Researcher: How does a small helical binder grip a site that mixes greasy side chains, exposed loop backbone and acidic helices? The target is a DUF4326 domain-containing protein from Pseudomonadota.

Its sequence is: MRDHTPSSRVQLSRAKGSRLPANTVRCDRSTLFGNPWVPGEPSGLRIPNGSLQGKMDWYPPIPMSEILTPERVVSLHADWLRTGIPFLPAGLSGTDVTRCIDALEELRTAVLERLPALRGQSFACWCKPGSPCHAVTLMEIANG

The starting minibinder is: MTVPERIVEAARKLKAFGFSDDTLEAIWETVKRKNSGASRQRQLELLLEFFEAYVSMYRRYRQ

In silico complex, binder last:
């Protein structure tokens, strides 16, 4: 019989003294599990800028030509992890598109390598409860 | 349609979404570099997969 203790999405807190619950990993952009696609006005795409010891580093957002909703950035993240094909802004130069593809492929590989070890863990991000969140995709892949 | 014909059609659609020739060529060069051991036919199939995925994503996410 399957275990009925599902992993869950947890909202990060800025409150003084707040701590991450047990069996919880961060999936905001402080870690490699952050969603490269940023919703809102402006919407953007953040590219990994290498790795610093213990903390993910990202370039400033590259503007998207369209406004991305929270639902759309979750879908873009899921499609990218599933297919390996990232949604890129149309206005990128050839040099920039090459850098984006290479960096996102490296990131995707790293994420997919790490997720099986996180089976059963909860994922924490800044997204408000009830809002679309890429943590759901990460949990699905970790537990699949 | 043949694979080359489908590539040309997808490129036309991507250009309508604002992709430049320079960018589309860079994607092709990236496909060739990452698949240098594959046949030219296989490289073209992979390029088509990229282009059609982008067309589909731009249609879906711009609506």
């Amino acid at each position: 019989m399957r275990d009925h203790t599902p992993s869950s999405r947890v909202q990060l807190s800025r409150a003084k003294g707040s701590r991450l619950p047990a069996n919880t990993v961060r999936c905001d952009r402080s870690t490699l599990f952050g969603n490269p696609w940023v919703p809102g006005e402006p919407s953007g795409l953040r590219i990994p800028n290498g790795s610093l010891q213990g903390k993910m580093d990202w370039y400033p957002p590259i503007p998207m030509s369209e406004i991305l909703t929270p639902e759309r950035v979750v879908s873009l993240h899921a499609d990218w992890l599933r297919t390996g094909i990232p949604f890129l802004p149309a206005g990128l130069s050839g040099t920039d598109v090459t850098r984006c593809i290479d960096a996102l492929e490296e990131l995707r590989t790293a994420v997919l390598e790490r997720l099986p070890a996180l089976r059963g863990q909860s994922f924490a991000c800044w997204c408000k409860p009830g809002s679309p969140c890429h943590a759901v995709t990460l949990m699905e892949i970790a537990n699949g | 349609m043949t694979v080359p014909e489908r590539i040309v059609e997808a490129a036309r659609k991507l250009k309508a979404f604002g992709f430049s020739d320079d960018t589309l060529e860079a994607i092709w060069e990236t496909v060739k570099r990452k698949n240098s051991g594959a046949s030219r036919q296989r490289q073209l199939e992979l390029l088509l997969e990229f282009f059609e995925a982008y067309v589909s994503m731009y249609r879906r996410y711009r609506q």

Modeller: It has to cover nonpolar surface while offering hydrogen bonds to the polar groups it shields from water. Every structure and binding effect we discuss is predicted by computation, not measured.

Researcher: With the starting design as the current lead, what does Thr23Val/Arg33Lys do?

Modeller: It is predicted to impair binding severely. Valine still meets target Val97 but lacks the hydroxyl that bonded to the target's Leu92 backbone, and Lys33 drops the salt bridge to target Asp102. Binder Phe19, Ile27 and Tyr58 also lose packing. Neither change can be blamed alone, and both are set aside.

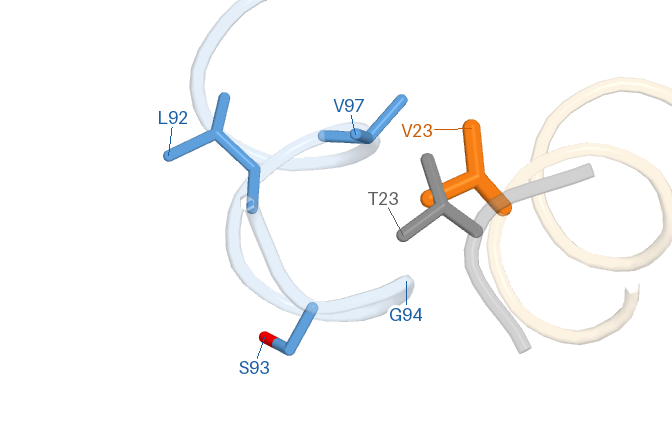
Thr23Val beside target Leu92 and Val97, with the old side chain gray, the new one orange and target residues blue. In every panel, a dashed line is a polar contact in that particular model; the text counts only contacts that most of the models share.

Researcher: What about Phe19Asn/Ala26Thr?

Modeller: This mutant is predicted to impair binding greatly. Phe19, in a binder loop, rested against target Ala90, which asparagine only grazes. Thr26 adds contact with target Val97, but binder Ile27 loses it, and binder Asp22 loses its hydrogen bond. Removing the ring or crowding position 26 could each be responsible.

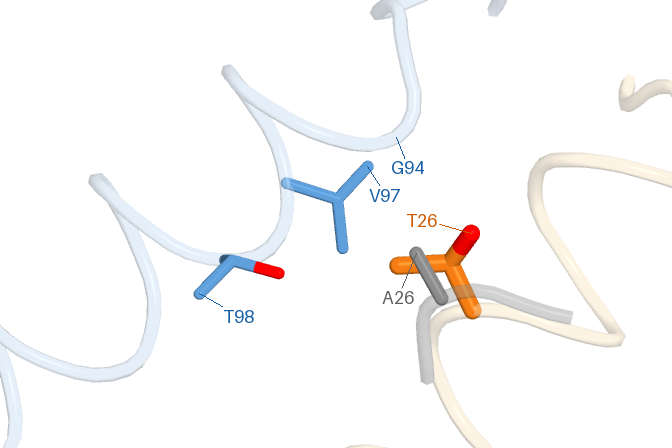
Ala26Thr with target Gly94, Val97 and Thr98.

Researcher: And Ile27Ser/Gln63Ser?

Modeller: Predicted binding is sharply impaired, and no reliable bound arrangement emerges. Ile27, in the binder's second helix, lay against target Val97, while the terminal Gln63 had no lasting partner. Lost hydrophobic bulk at 27 is the likelier cause, though that is an inference. The start remains the current lead.

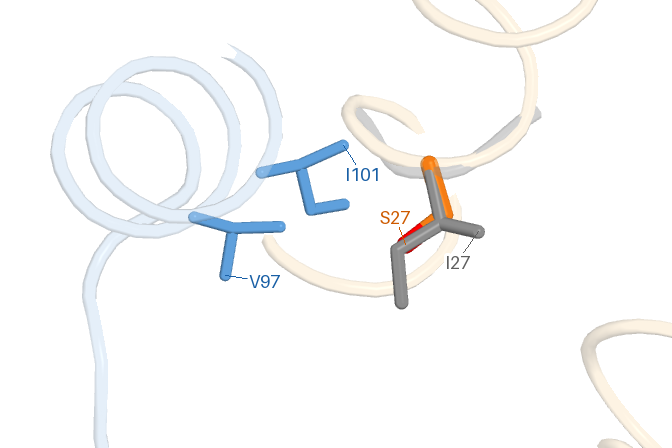
Ile27Ser with target Val97 and Ile101.

Researcher: How does Thr23Ala/Tyr58His fare?

Modeller: It is predicted to improve binding and becomes the current lead. Ala23 gives up the hydrogen bond to target Leu92, so that bond appears dispensable. In the third helix, His58 keeps contact with target Phe87 and the bond to the Leu88 backbone, but trades Ala90 for Pro89. Binder Gly18 gains a backbone bond to target Gly91. Smaller side chains may let the target loop settle closer, though the credit belongs to the pair.

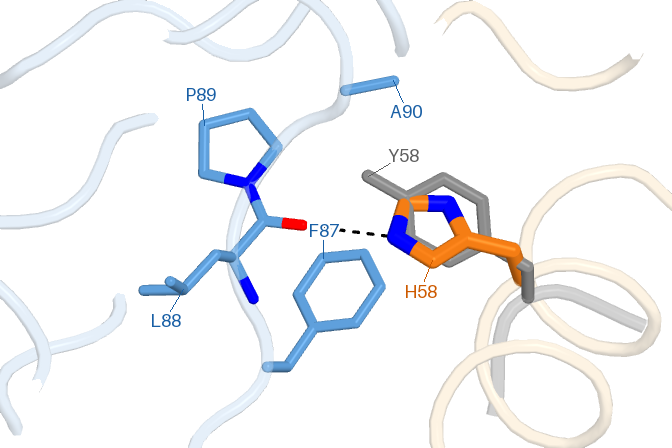
Tyr58His with target Phe87, Leu88, Pro89 and Ala90.

Researcher: On that background, what does Tyr61Val do?

Modeller: The change is predicted to improve binding and is carried forward. Valine retains the tyrosine's packing against target Glu66, Leu68, Arg72 and Phe87, without its bond to the Glu66 backbone. Binder Gly18's new bond also disappears. A compact nonpolar group may fit more easily, but the contacts alone don't explain the gain.

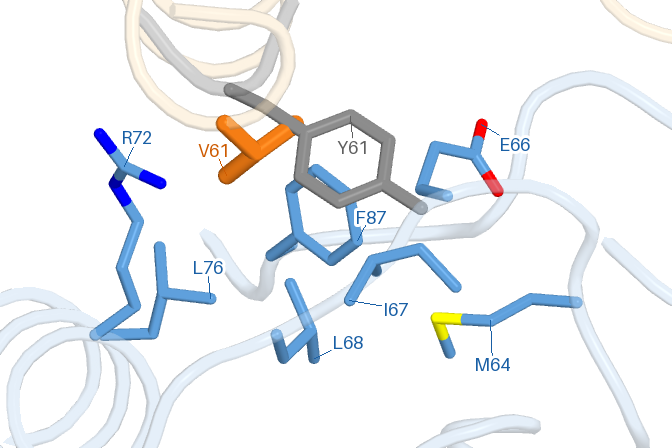
Tyr61Val among target Glu66, Leu68, Arg72 and Phe87.

Researcher: What happens with the charge reversal Arg33Asp?

Modeller: Binding is predicted to stay about the same. The salt bridge to target Asp102 goes, and aspartate finds no replacement. That bridge may be worth little, as is common where water competes for the charges. The current lead keeps arginine.

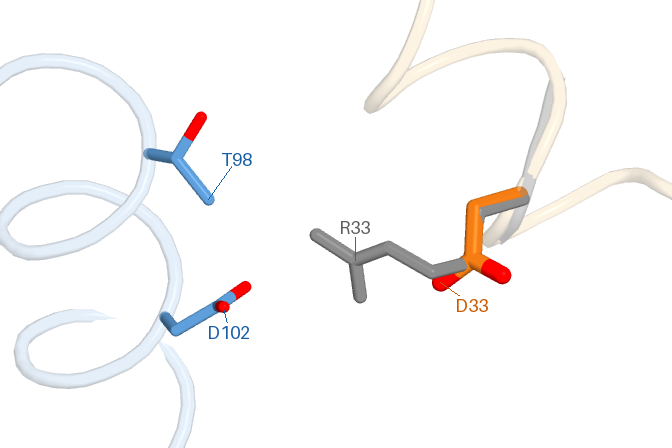
Arg33Asp with target Thr98 and Asp102.

Researcher: And Gln41Glu?

Modeller: No real effect on binding is predicted, so it isn't kept. Neither residue makes sustained contact with the target from this part of the third helix.

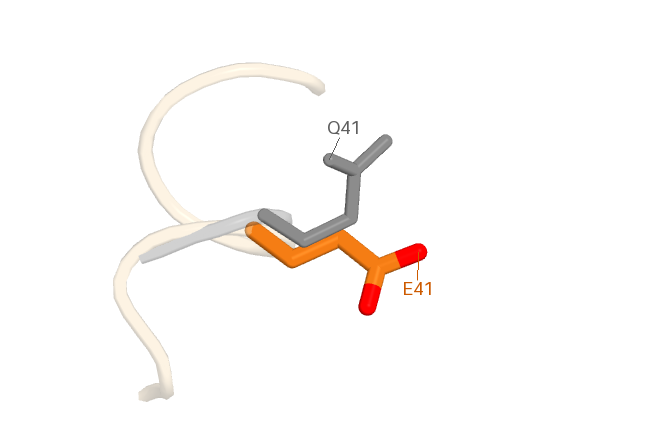
Gln41Glu, with no target residue near enough to draw.

Researcher: What about Arg33Lys/Arg60Asn?

Modeller: Predicted binding matches the current lead's closely, and the lead stands. Lysine preserves the bridge to target Asp102. Asn60 loses the one to target Asp79 but keeps a bond to target Arg72 through its own backbone, which needs no particular side chain.

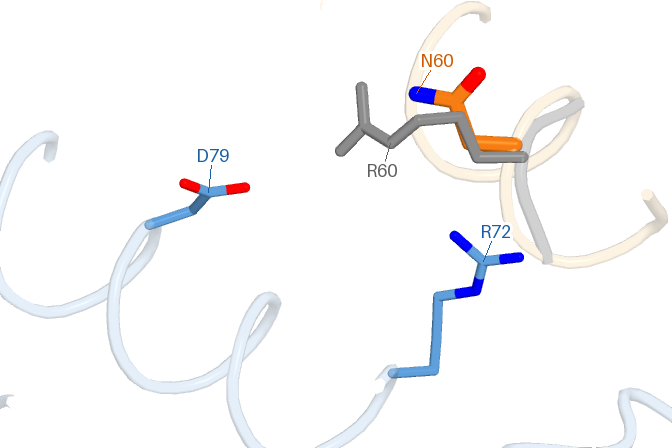
Arg60Asn with target Arg72 and Asp79.

Researcher: How does Asp22Asn/Lys34Arg compare?

Modeller: It is predicted to leave binding essentially unchanged. Asn22 loses the hydrogen bond to the target's Gly94 backbone. Arg34 pairs with target Glu105, whereas lysine also reached Asp102. These polar links seem expendable, and neither change is adopted.

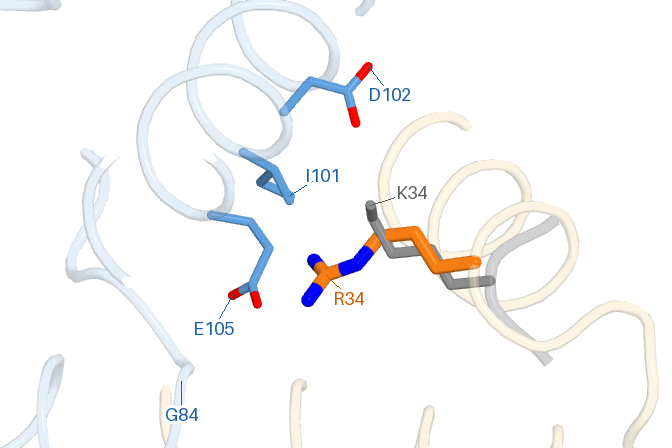
Lys34Arg with target Ile101, Asp102 and Glu105.

Researcher: What does Ile27Met do?

Modeller: Binding is expected to hold level. Methionine leans on target Val97, which isoleucine only brushes in the current lead, and binder Phe19 picks up target Pro89. Another hydrophobic side chain seems acceptable here, but without an advantage, so isoleucine stays.

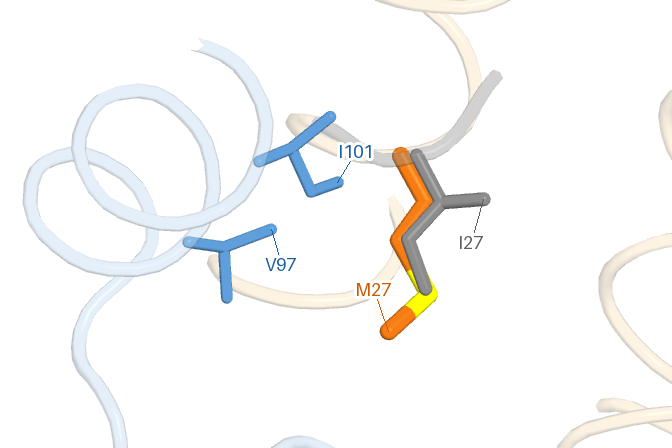
Ile27Met with target Val97 and Ile101.

Researcher: And Lys34Thr?

Modeller: This is predicted neither to improve nor to impair binding. Short, neutral threonine forfeits the bridges to target Asp102 and Glu105, while binder Gln63 gains a backbone bond to target Arg72. Lysine stays, though its bridges appear to add little.

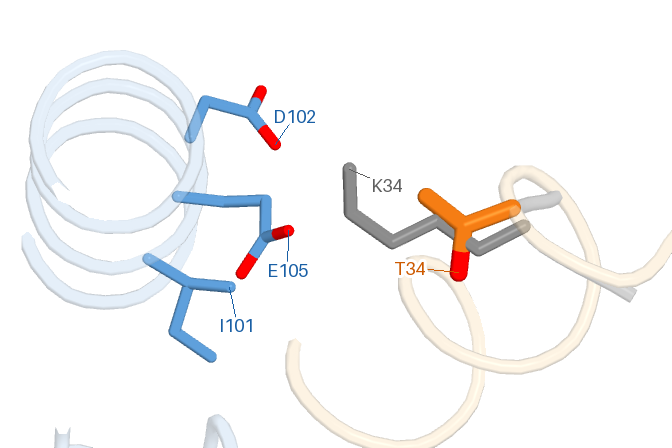
Lys34Thr with target Ile101, Asp102 and Glu105.

Researcher: What comes of Tyr54Asn?

Modeller: It is predicted to improve binding and joins the current lead. Tyrosine, in the third helix, lay across target Ile85, Pro86 and Leu88 and bonded to the Pro86 backbone. Asparagine bonds to the backbone of both Pro86 and Leu88, and its amide, able to donate and accept, suits an exposed loop edge. Binder Phe19 and Ile27 now reach target Leu88, suggesting that removing the ring makes room for them.

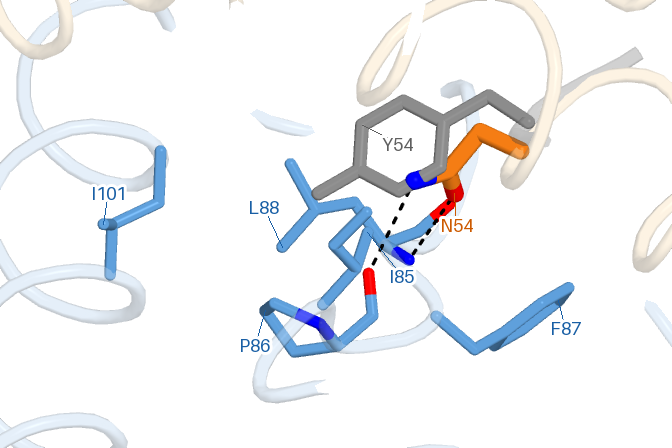
Tyr54Asn with target Ile85, Pro86, Phe87 and Leu88.

Researcher: With Asn54 in place, what about Gly18Asp?

Modeller: Predicted binding hardly moves. Either residue in this binder loop merely skims target Ala90, so the carboxylate gains no partner, and glycine is retained.

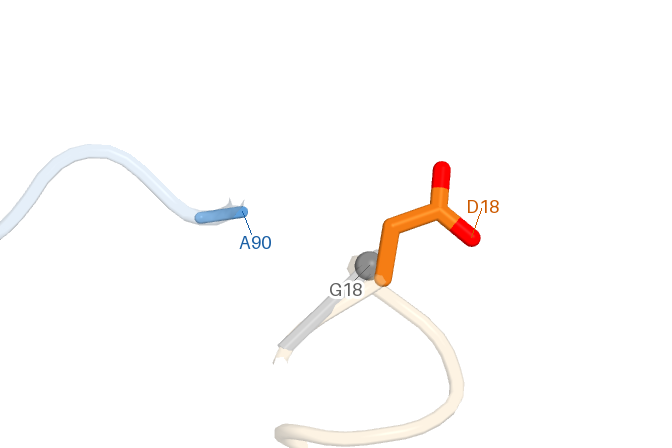
Gly18Asp beside target Ala90.

Researcher: How does Lys34Glu fare?

Modeller: The mutant is predicted to bind about as well as the current lead, which it doesn't replace. The bridges to target Asp102 and Glu105 vanish, and glutamate sits near the like charge of Asp102. Water may screen that repulsion, consistent with the tolerance of arginine and threonine here.

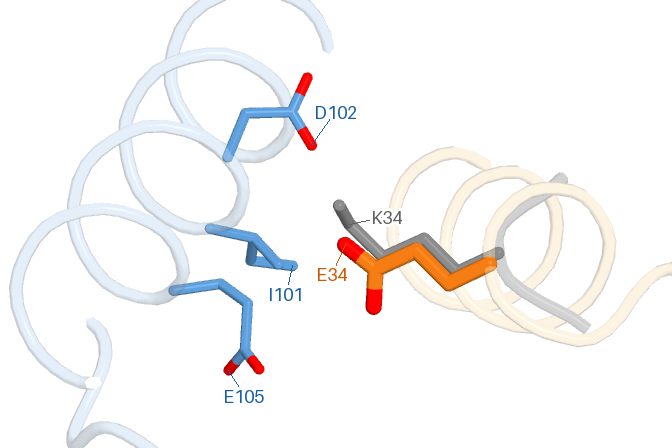
Lys34Glu with target Ile101, Asp102 and Glu105.

Researcher: And Ala23Gly/Arg33Lys?

Modeller: Little difference in binding is predicted, so neither is kept. Glycine, like alanine, lightly touches target Leu92, Gly94 and Val97, and Lys33 loses the bridge to target Asp102. Since lysine is tolerated again, valine becomes the suspect in Thr23Val/Arg33Lys, perhaps bringing threonine's bulk without its hydrogen bond. The backgrounds differ, though.

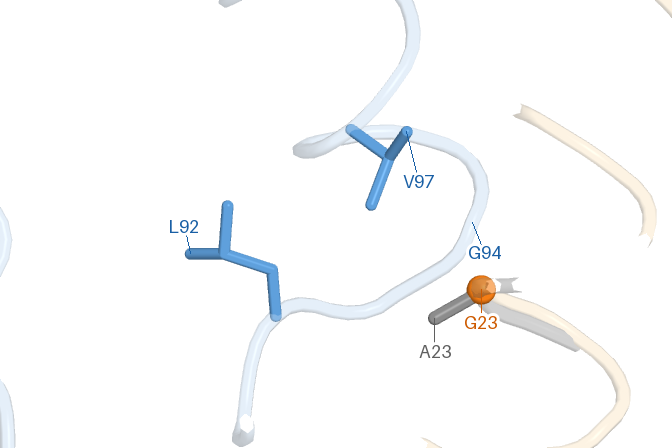
Ala23Gly with target Leu92, Gly94 and Val97.

Researcher: What does Arg60Ala do?

Modeller: It is predicted to be roughly neutral for binding. Alanine loses the hydrogen bond to target Ser75 and the bridge to Asp79. Its backbone bonds to target Arg72, taking over from binder Val61 and Gln63. Arginine stays but, as with asparagine here, looks unnecessary.

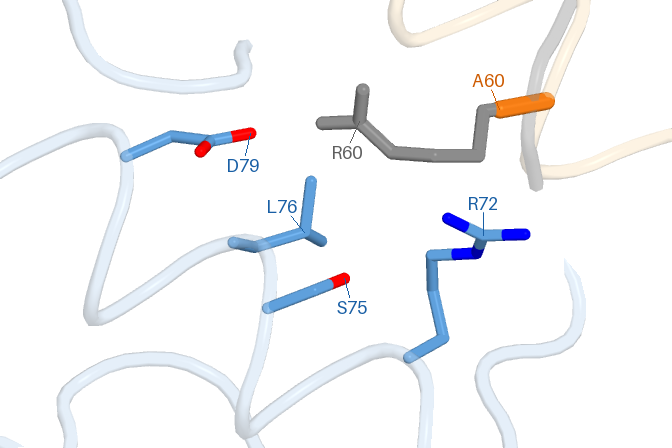
Arg60Ala with target Arg72, Ser75, Leu76 and Asp79.

Researcher: What about Asp22Glu?

Modeller: Modelled binding is much the same, and aspartate stays. The longer glutamate rests on target Gly94 instead of bonding to its backbone, again suggesting that this bond is optional.

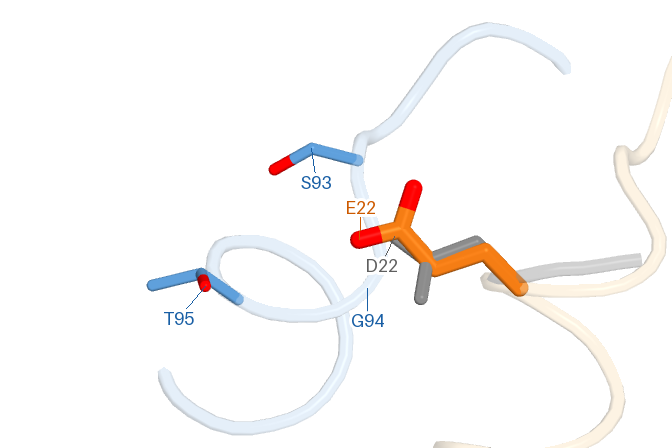
Asp22Glu with target Ser93, Gly94 and Thr95.

Researcher: Which design ranks highest overall?

Modeller: Thr23Ala/Tyr54Asn/Tyr58His/Tyr61Val, a combination predicted to improve binding greatly over the start.

Its sequence is: MTVPERIVEAARKLKAFGFSDDALEAIWETVKRKNSGASRQRQLELLLEFFEANVSMHRRVRQ

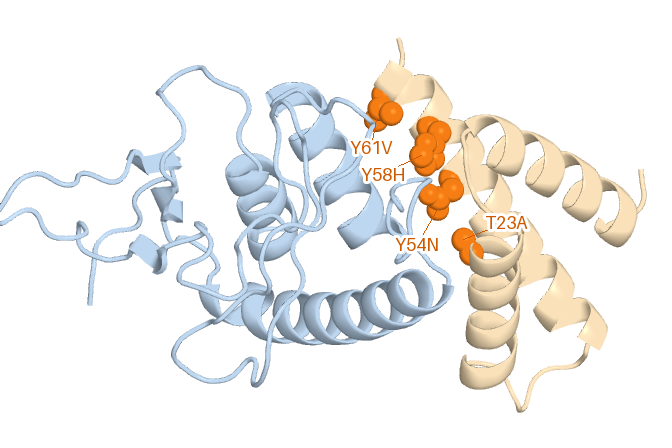
The whole final complex, with the target pale blue, the binder pale orange and side chains that differ from the start as orange spheres.

Researcher: So what does this target want from a binder?

Modeller: The predictions favor a close fit to the target loop from Ile85 to Ala90. Its backbone suits modestly sized hydrogen-bonding groups, binder Asn54 and His58, although histidine's benefit appears only alongside Ala23. Its side chains are covered by hydrophobic binder residues, including Phe19, Ile27, Phe50, Met57 and compact Val61, with 50 and 57 supported by contacts alone.

They also favor alanine or glycine at binder position 23, facing target Gly94 and Val97. Charges at binder positions 22, 33, 34 and 60 seem individually replaceable. Tyrosine is disfavored at 54 and 61. On the weaker evidence of paired changes, so are small polar residues at 19 and 27, valine at 23 and threonine at 26.